Changing a nanobody against a DUF2147 domain-containing protein

The target is a DUF2147 domain-containing protein from Hyphomicrobiales: MKKRIAVAFTLALAPAAACAETWMVVEGVDGKVKGSWTVNVAGPAINGAAAMKTERGMAVTYKVAGNAQGDNYVIQRIQPSDGVACTYVGKAAGPKAIKGTANCGRDNVRWTALRTN

The starting nanobody, numbered sequentially along its chain: QVQLVESGGGLVQAGGSLRLSCAASGSTSGIDAMGWYRQAPGKQRELVAAIVFGDIIIYADSVKGRFTLSRDNAKNTVYLQMNSLKPEDTAVYYCNVEKERDYWGQGTQVTVSS

Here is the predicted structure of the unmutated complex.
Amino acid sequence: MKKRIAVAFTLALAPAAACAETWMVVEGVDGKVKGSWTVNVAGPAINGAAAMKTERGMAVTYKVAGNAQGDNYVIQRIQPSDGVACTYVGKAAGPKAIKGTANCGRDNVRWTALRTN
Amino acid sequence: QVQLVESGGGLVQAGGSLRLSCAASGSTSGIDAMGWYRQAPGKQRELVAAIVFGDIIIYADSVKGRFTLSRDNAKNTVYLQMNSLKPEDTAVYYCNVEKERDYWGQGTQVTVSS
Repeated sequence: MKKRIAVAFTLALAPAAACAETWMVVEGVDGKVKGSWTVNVAGPAINGAAAMKTERGMAVTYKVAGNAQGDNYVIQRIQPSDGVACTYVGKAAGPKAIKGTANCGRDNVRWTALRTN
Repeated sequence: QVQLVESGGGLVQAGGSLRLSCAASGSTSGIDAMGWYRQAPGKQRELVAAIVFGDIIIYADSVKGRFTLSRDNAKNTVYLQMNSLKPEDTAVYYCNVEKERDYWGQGTQVTVSS
């Protein structure tokens, strides 16, 4: 008596190639903390990861989560590697540029992003 | 309206240097960003360097330390000094001005031979 083994293949559709936006970001008292945010924008929602370096080359990494409402942006650090919580508040200045501030406890510093796509 | 005039491209051997310039004319008040993008065949256009909000200079990681963006304060002109050029820098380089919309130059070819 032979048992038949049925093997079901699930056809997994490859997802369409999704591109995250890269934002080139500058922040800090004198603009010396620079790097990139790799973000996904879904409607008003912004989520992503940041890879930043200080002037001396120290890496600072964090996730970002926030929203855009019209020209206004509010974004927060999530799990920052340096333990510094910041809220970014900005306003679109044109098709790609965002100008604002980073509020990091006692310090409020310039924050600028250029959306490169 | 803003008009952009690019110059300085060409053919150079690896390790060499080129200097690109871009002059903006027309309605040039209120420029939020000015700089350079590049596009190699079959690739997406990518940022090279830009001056944002008049005083903040941003570089792509792939060119940092080799390329220098500068501005003539009396003119709406930016310069891209490209040193230690590599074959990977071969692309059409586009001047970009961001104001109420994006303005683009026609592009200048940079070719780096090995």

All structures and effects here come from comparing computed predictions, not from measurement.

1. The first mutant combines p.Asp32Glu, p.Phe53Tyr and p.Asp55Leu. In the parent, CDR1's Asp32 touches target Ala93, while in CDR2 Phe53 covers a target patch including Ala97, Lys99 and Thr112, and Asp55 pairs with target Arg110. The changes are predicted to weaken binding. No reliable pose emerges, so the cause stays open.

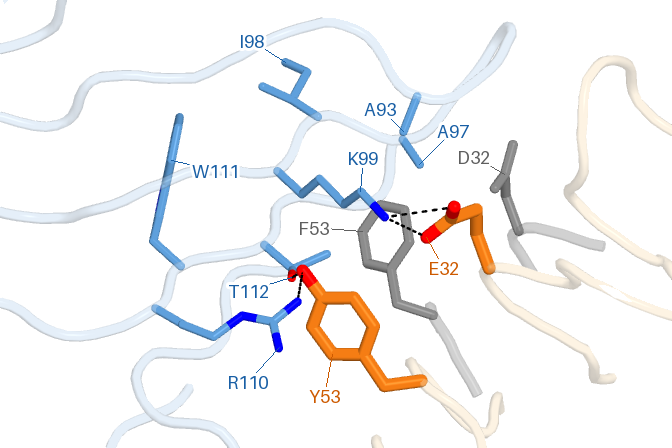
Changes p.Phe53Tyr and p.Asp32Glu near target Ala93, Lys99 and Thr112, with old side chains gray, new ones orange and target residues blue. These views use one predicted model apiece and draw its polar contacts as dashes; the discussion ignores those that don't recur across predictions.

2. Next come p.Tyr59Gln and p.Asp102Asn. Binder Tyr59 grazes target Met24, and CDR3's Asp102 rests on target Pro95 and forms a salt bridge with target Lys96. Predicted affinity drops sharply. The pose is uncertain, but losing a negative charge beside that lysine is a plausible cause.

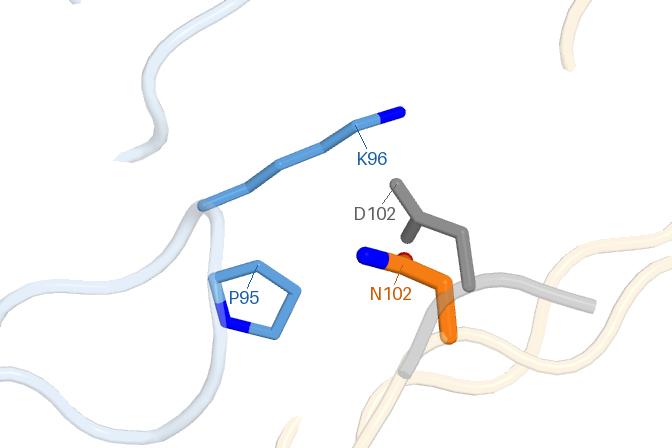
Change p.Asp102Asn beside target Pro95 and Lys96.

3. The binder receives p.Asp32Ser, p.Val52Pro and p.Tyr59Pro. Its Asp32 meets target Ala93, Val52 skims target Thr112 and Leu114, and Tyr59 brushes target Met24. The computed outcome is a decline in binding. There is no trustworthy pose, though two prolines, which cannot donate backbone hydrogen bonds, may distort CDR2.

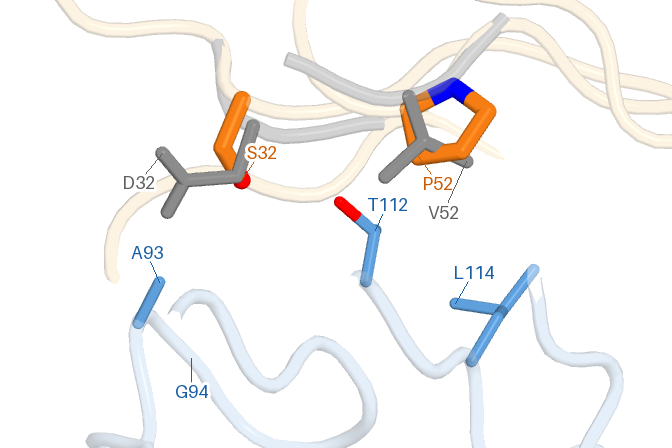
Changes p.Val52Pro and p.Asp32Ser laid onto the parent's pose, near target Ala93, Thr112 and Leu114.

4. This mutant carries p.Asp55Asn, p.Ile57Pro and p.Glu98Asp. Binder Asp55 pairs with target Arg110, and Ile57 grazes target Lys34. Binder Glu98 lies along target Gly94 to Ala97, bonding to the backbone of Lys96 and Ala97 and to Lys96's charged tip. The combination helps modelled binding and becomes the parent. The shorter Asp98 keeps those bonds, Pro57 gains a backbone hydrogen bond to target Lys34, and Asn55 has no stable partner. Binder Phe53 shifts away from target Lys99. A better overall fit may explain the gain, but no single change can be credited.

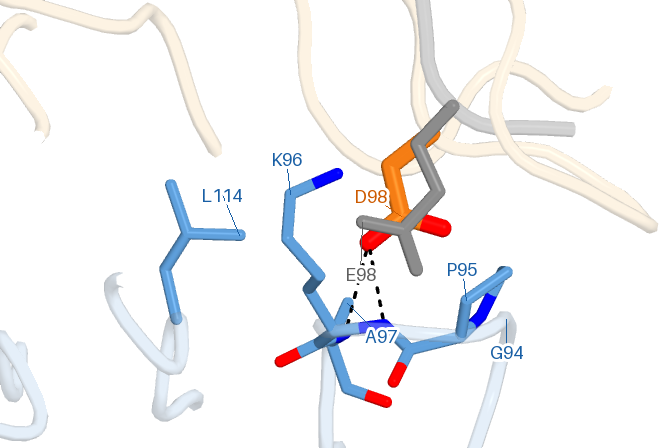
Change p.Glu98Asp against target Gly94 to Ala97.

5. Changes p.Asp32Ile and p.Asp98Ala remove two acids: Asp32, now paired with target Lys99, and Asp98, paired with target Lys96. Incorporating them is expected to leave affinity about the same. Binder Ile32 leans on target Lys99, Ala98 makes little contact, and binder Asn96 and Asp102 lose their bonds to target Lys96. The contacts do not explain why this costs so little.

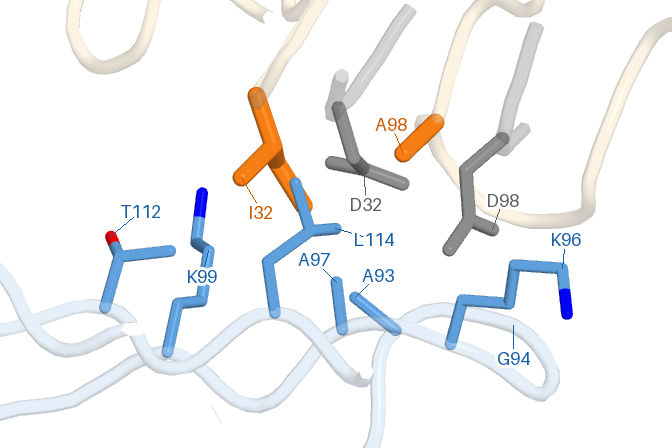
Changes p.Asp32Ile and p.Asp98Ala near target Lys96, Ala97 and Lys99.

6. Here p.Asp32Val and p.Asp98Trp replace the same acids, and p.Ile56Trp replaces a residue resting on target Asp30 and Gly31. Predicted affinity appears far lower than the parent's. The mutant cannot be placed reliably; perhaps the tryptophans are too bulky to sit against the target's loops.

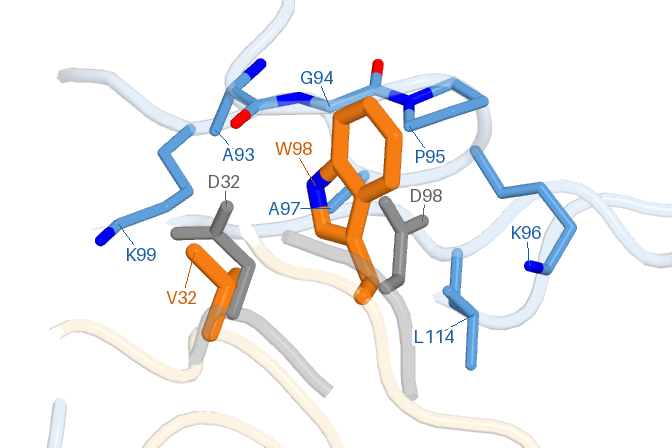
Changes p.Asp98Trp and p.Asp32Val laid onto the parent's pose, near target Ala93, Lys96 and Lys99.

7. The next changes are p.Ala50Trp, p.Phe53Tyr and p.Asp98Asn. Binder Ala50 just reaches target Leu114, Phe53 now lies on target Val26, Val29 and Arg110 to Thr112, and Asp98 holds target Lys96. Together they are predicted to weaken binding greatly. No dependable pose results, but crowding at binder position 50 and lost charge at 98 are both candidates.

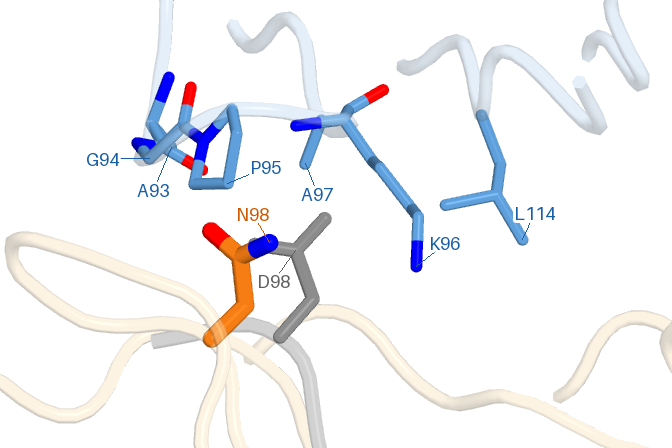
Change p.Asp98Asn near target Lys96, Ala97 and Leu114.

8. Now p.Phe53Tyr joins p.Pro57Ala and p.Lys99Arg. Binder Phe53 covers the patch just described, Pro57 bonds to target Lys34, and the binder's own Lys99 skims target Ala93 to Pro95. Predicted affinity stays about level. Binder Tyr53 contacts target Lys99 and Arg110, Arg99 remains peripheral, and Ala57 keeps the backbone bond, which evidently does not require proline.

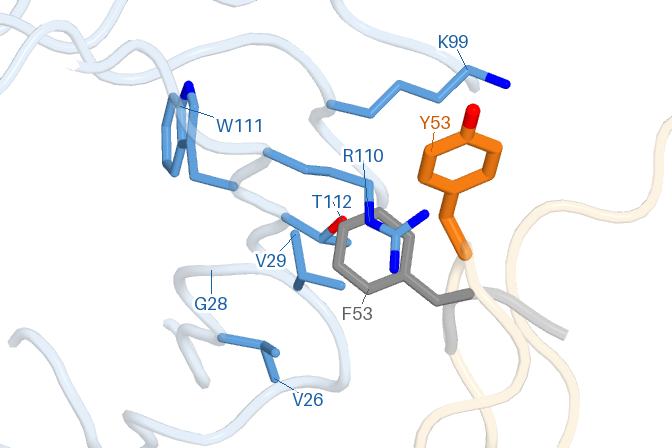
Change p.Phe53Tyr among target Val26, Lys99 and Arg110.

9. The binder takes p.Ala50Leu, at the edge of target Leu114, and p.Asp98Ser, at the salt bridge to target Lys96. The modelled outcome is a steep decline in binding, with no clear pose. Since alanine at 98 is tolerated in mutant 5, suspicion falls partly on enlarging binder position 50, as in mutant 7.

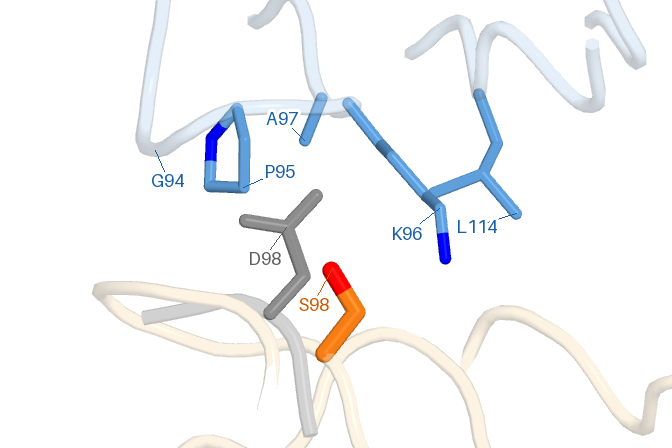
Change p.Asp98Ser beside target Lys96, Ala97 and Leu114.

10. Changes p.Phe53Asp and p.Ile56Asp replace the ring lying between target Val26 and Arg110 and the side chain against target Asp30 and Gly31. They neither clearly help nor hurt computed binding. Binder Asp53 forms salt bridges with target Lys99 and Arg110. Binder Asp56 pairs with target Lys34 but also sits near target Glu55, so repulsion and lost nonpolar contact may cancel the gains.

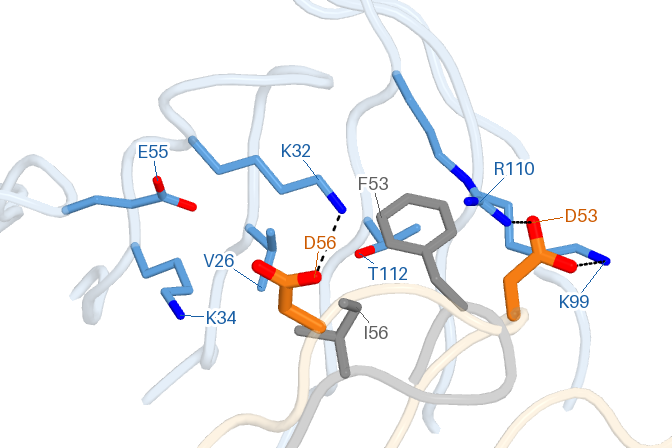
Changes p.Phe53Asp and p.Ile56Asp with target Lys34, Glu55, Lys99 and Arg110.

11. This mutant combines p.Ser29Phe, p.Phe53Asp and p.Glu100Asp. Binder Ser29 has no lasting contact, Phe53 occupies the same patch, and Glu100 brushes target Pro95. Incorporating them is predicted to boost affinity greatly, and the mutant becomes the parent. Binder Asp53 forms a salt bridge with target Lys99 and a hydrogen bond with target Thr112, while Phe29 and Asp100 add no contacts. An acid probably suits this basic, polar patch, with binder Ile56 retained this time, although the three changes are not separated.

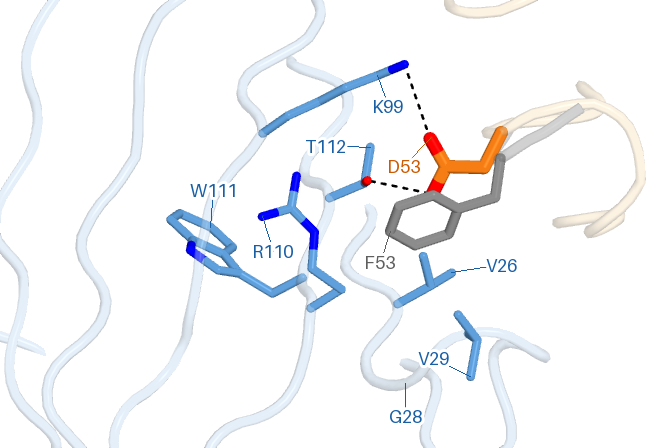
Change p.Phe53Asp with target Lys99, Arg110 and Thr112.

12. Next are p.Asp32Asn and p.Arg101Lys. Binder Asp32 touches target Ala93 and Ala97 and pairs with target Lys99, while Arg101 grazes target Pro95. Modelled affinity appears higher, and this mutant becomes the parent. Binder Asn32 hydrogen-bonds to target Lys99 and the backbone of target Ala93; Lys101 stays marginal. An amide can donate a hydrogen bond as well as accept one, which may be worth more than charge now that binder Asp53 also pairs with that lysine.

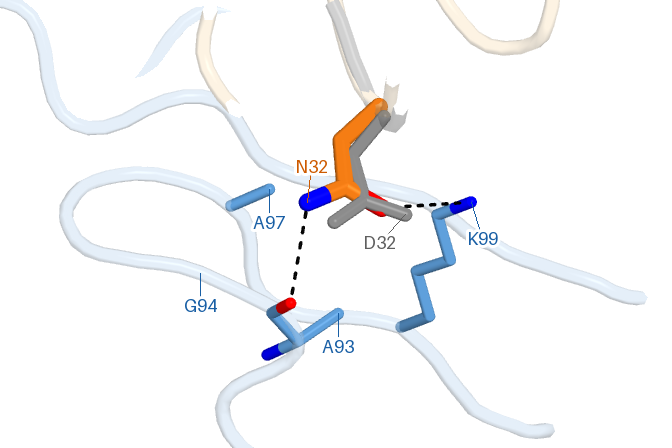
Change p.Asp32Asn beside target Ala93, Ala97 and Lys99.

13. Changes p.Ile58Leu, p.Asp98Trp and p.Lys101Leu alter residues that respectively touch target Met24, grip target Lys96 and skim target Pro95. They are predicted to weaken binding severely. The pose is unresolved, but as in mutant 6, tryptophan may not fit where aspartate meets the target's backbone.

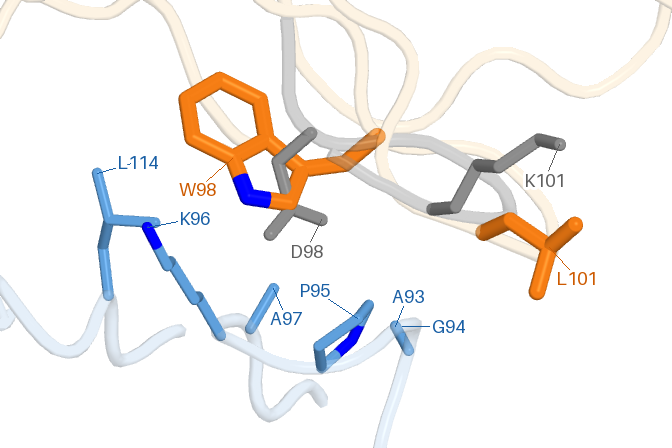
Changes p.Asp98Trp and p.Lys101Leu near target Pro95 and Lys96.

14. This mutant has p.Pro57Leu, p.Asn96Lys and p.Lys99Leu. Binder Pro57 bonds to target Lys34, binder Asn96 bonds to target Lys96, and binder Lys99 lightly touches target Ala93 to Pro95. Predicted affinity falls steeply. Without a credible pose, one can only suspect that the new lysine repels target Lys96.

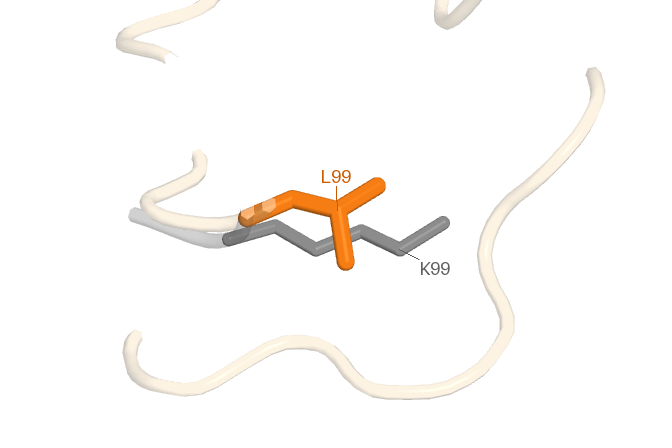
Change p.Lys99Leu, with no target residue close enough to draw.

15. The binder receives p.Asp98Asn, p.Lys99Asp and p.Asp100Glu. Its Asp98 pairs with target Lys96, and the other two residues brush the loop around target Pro95. The computed outcome is a decline in binding. Binder Asn98 bonds to the backbone of target Ala93 and Lys96 but forms no salt bridge, and binder Asn96 loses its hydrogen bond. A looser hold on target Lys96 is the likely cost.

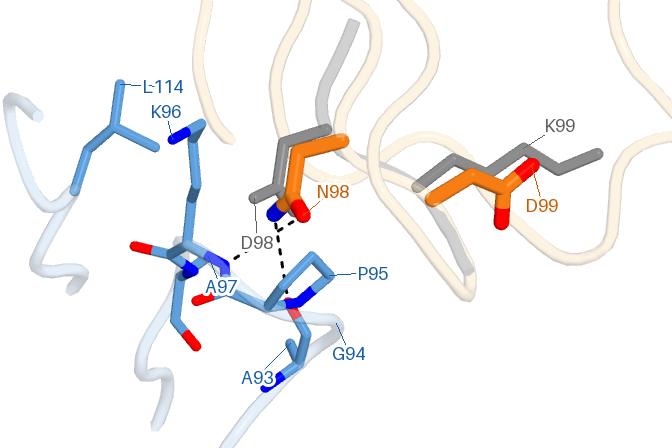
Changes p.Asp98Asn and p.Lys99Asp along target Ala93 to Ala97.

16. Here p.Asp98Asn, again at the bridge to target Lys96, accompanies p.Lys99Gly, at the fringe of the same target loop. The pair badly hurts predicted binding. Binder Asn98 behaves as in mutant 15, and binder Asn96 again loses its bond. The contacts do not explain the larger drop, though glycine may make CDR3 too flexible.

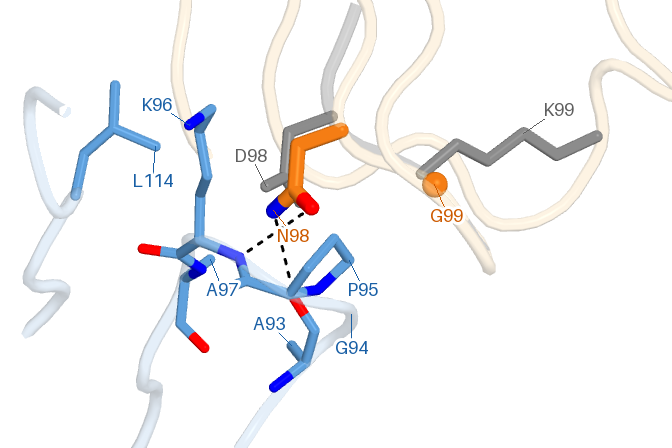
Changes p.Asp98Asn and p.Lys99Gly along target Ala93 to Ala97.

17. Changes p.Pro57Ile and p.Asp102Met replace a hydrogen-bond partner of target Lys34 and a salt-bridge partner of target Lys96. Incorporating them is expected to reduce affinity greatly. Binder Ile57 keeps the backbone bond, and Met102 lies against target Pro95 and Lys96. That lysine, however, loses both salt bridges, its bond to binder Asn96 and its contact with binder Tyr37. With mutant 2, this suggests that Asp102 helps organize the whole cluster.

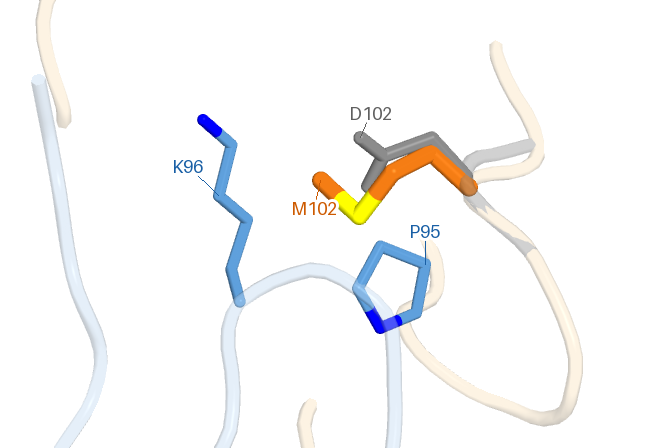
Change p.Asp102Met beside target Pro95 and Lys96.

18. Changes p.Asn96Phe, p.Asp98Phe and p.Lys101Trp replace two polar partners of target Lys96 and a residue grazing target Pro95. Computed affinity appears far below the parent's. No convincing pose emerges; the rings probably crowd the loop and deprive the lysine of hydrogen bonds.

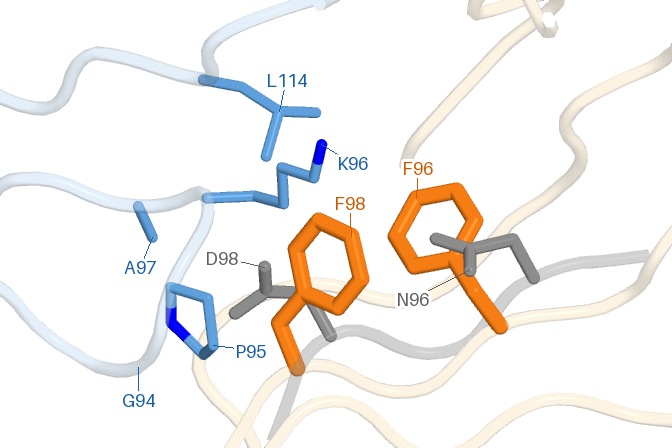
Changes p.Asp98Phe and p.Asn96Phe near target Pro95, Lys96 and Leu114.

The best design is mutant 12, predicted to bind far better than the start. It carries p.Ser29Phe, p.Asp32Asn, p.Phe53Asp, p.Asp55Asn, p.Ile57Pro, p.Glu98Asp, p.Glu100Asp and p.Arg101Lys.

Its sequence: QVQLVESGGGLVQAGGSLRLSCAASGSTFGINAMGWYRQAPGKQRELVAAIVDGNIPIYADSVKGRFTLSRDNAKNTVYLQMNSLKPEDTAVYYCNVDKDKDYWGQGTQVTVSS

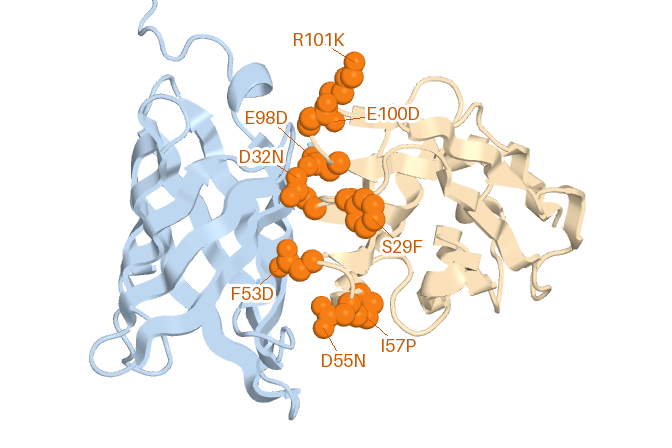
The final complex, with the target pale blue, the binder pale orange and side chains that differ from the start as orange spheres.

The predictions favor a binder that gives two target lysines compact, polar partners. Target Lys96 is held by binder Asp98, Asp102 and Asn96, with framework Tyr37 alongside. Target Lys99 is met by an acid at binder position 53 and an amide at 32, which also bond to target Thr112 and Ala93 respectively. Nonpolar contacts surround these sites: binder Ala33 on target Leu114, Ile56 on target Val26 and Ile58 on target Met24. Binder position 57 reaches target Lys34 through a backbone bond that several side chains preserve.

The predictions disfavor removing the acid at binder position 102, placing lysine or a ring at 96, enlarging 50, and putting prolines at 52 and 59. Aspartate is the safest choice at 98, since every mutant replacing it fares worse except the one with alanine. All these changes come in combinations, so each single-position preference remains an inference.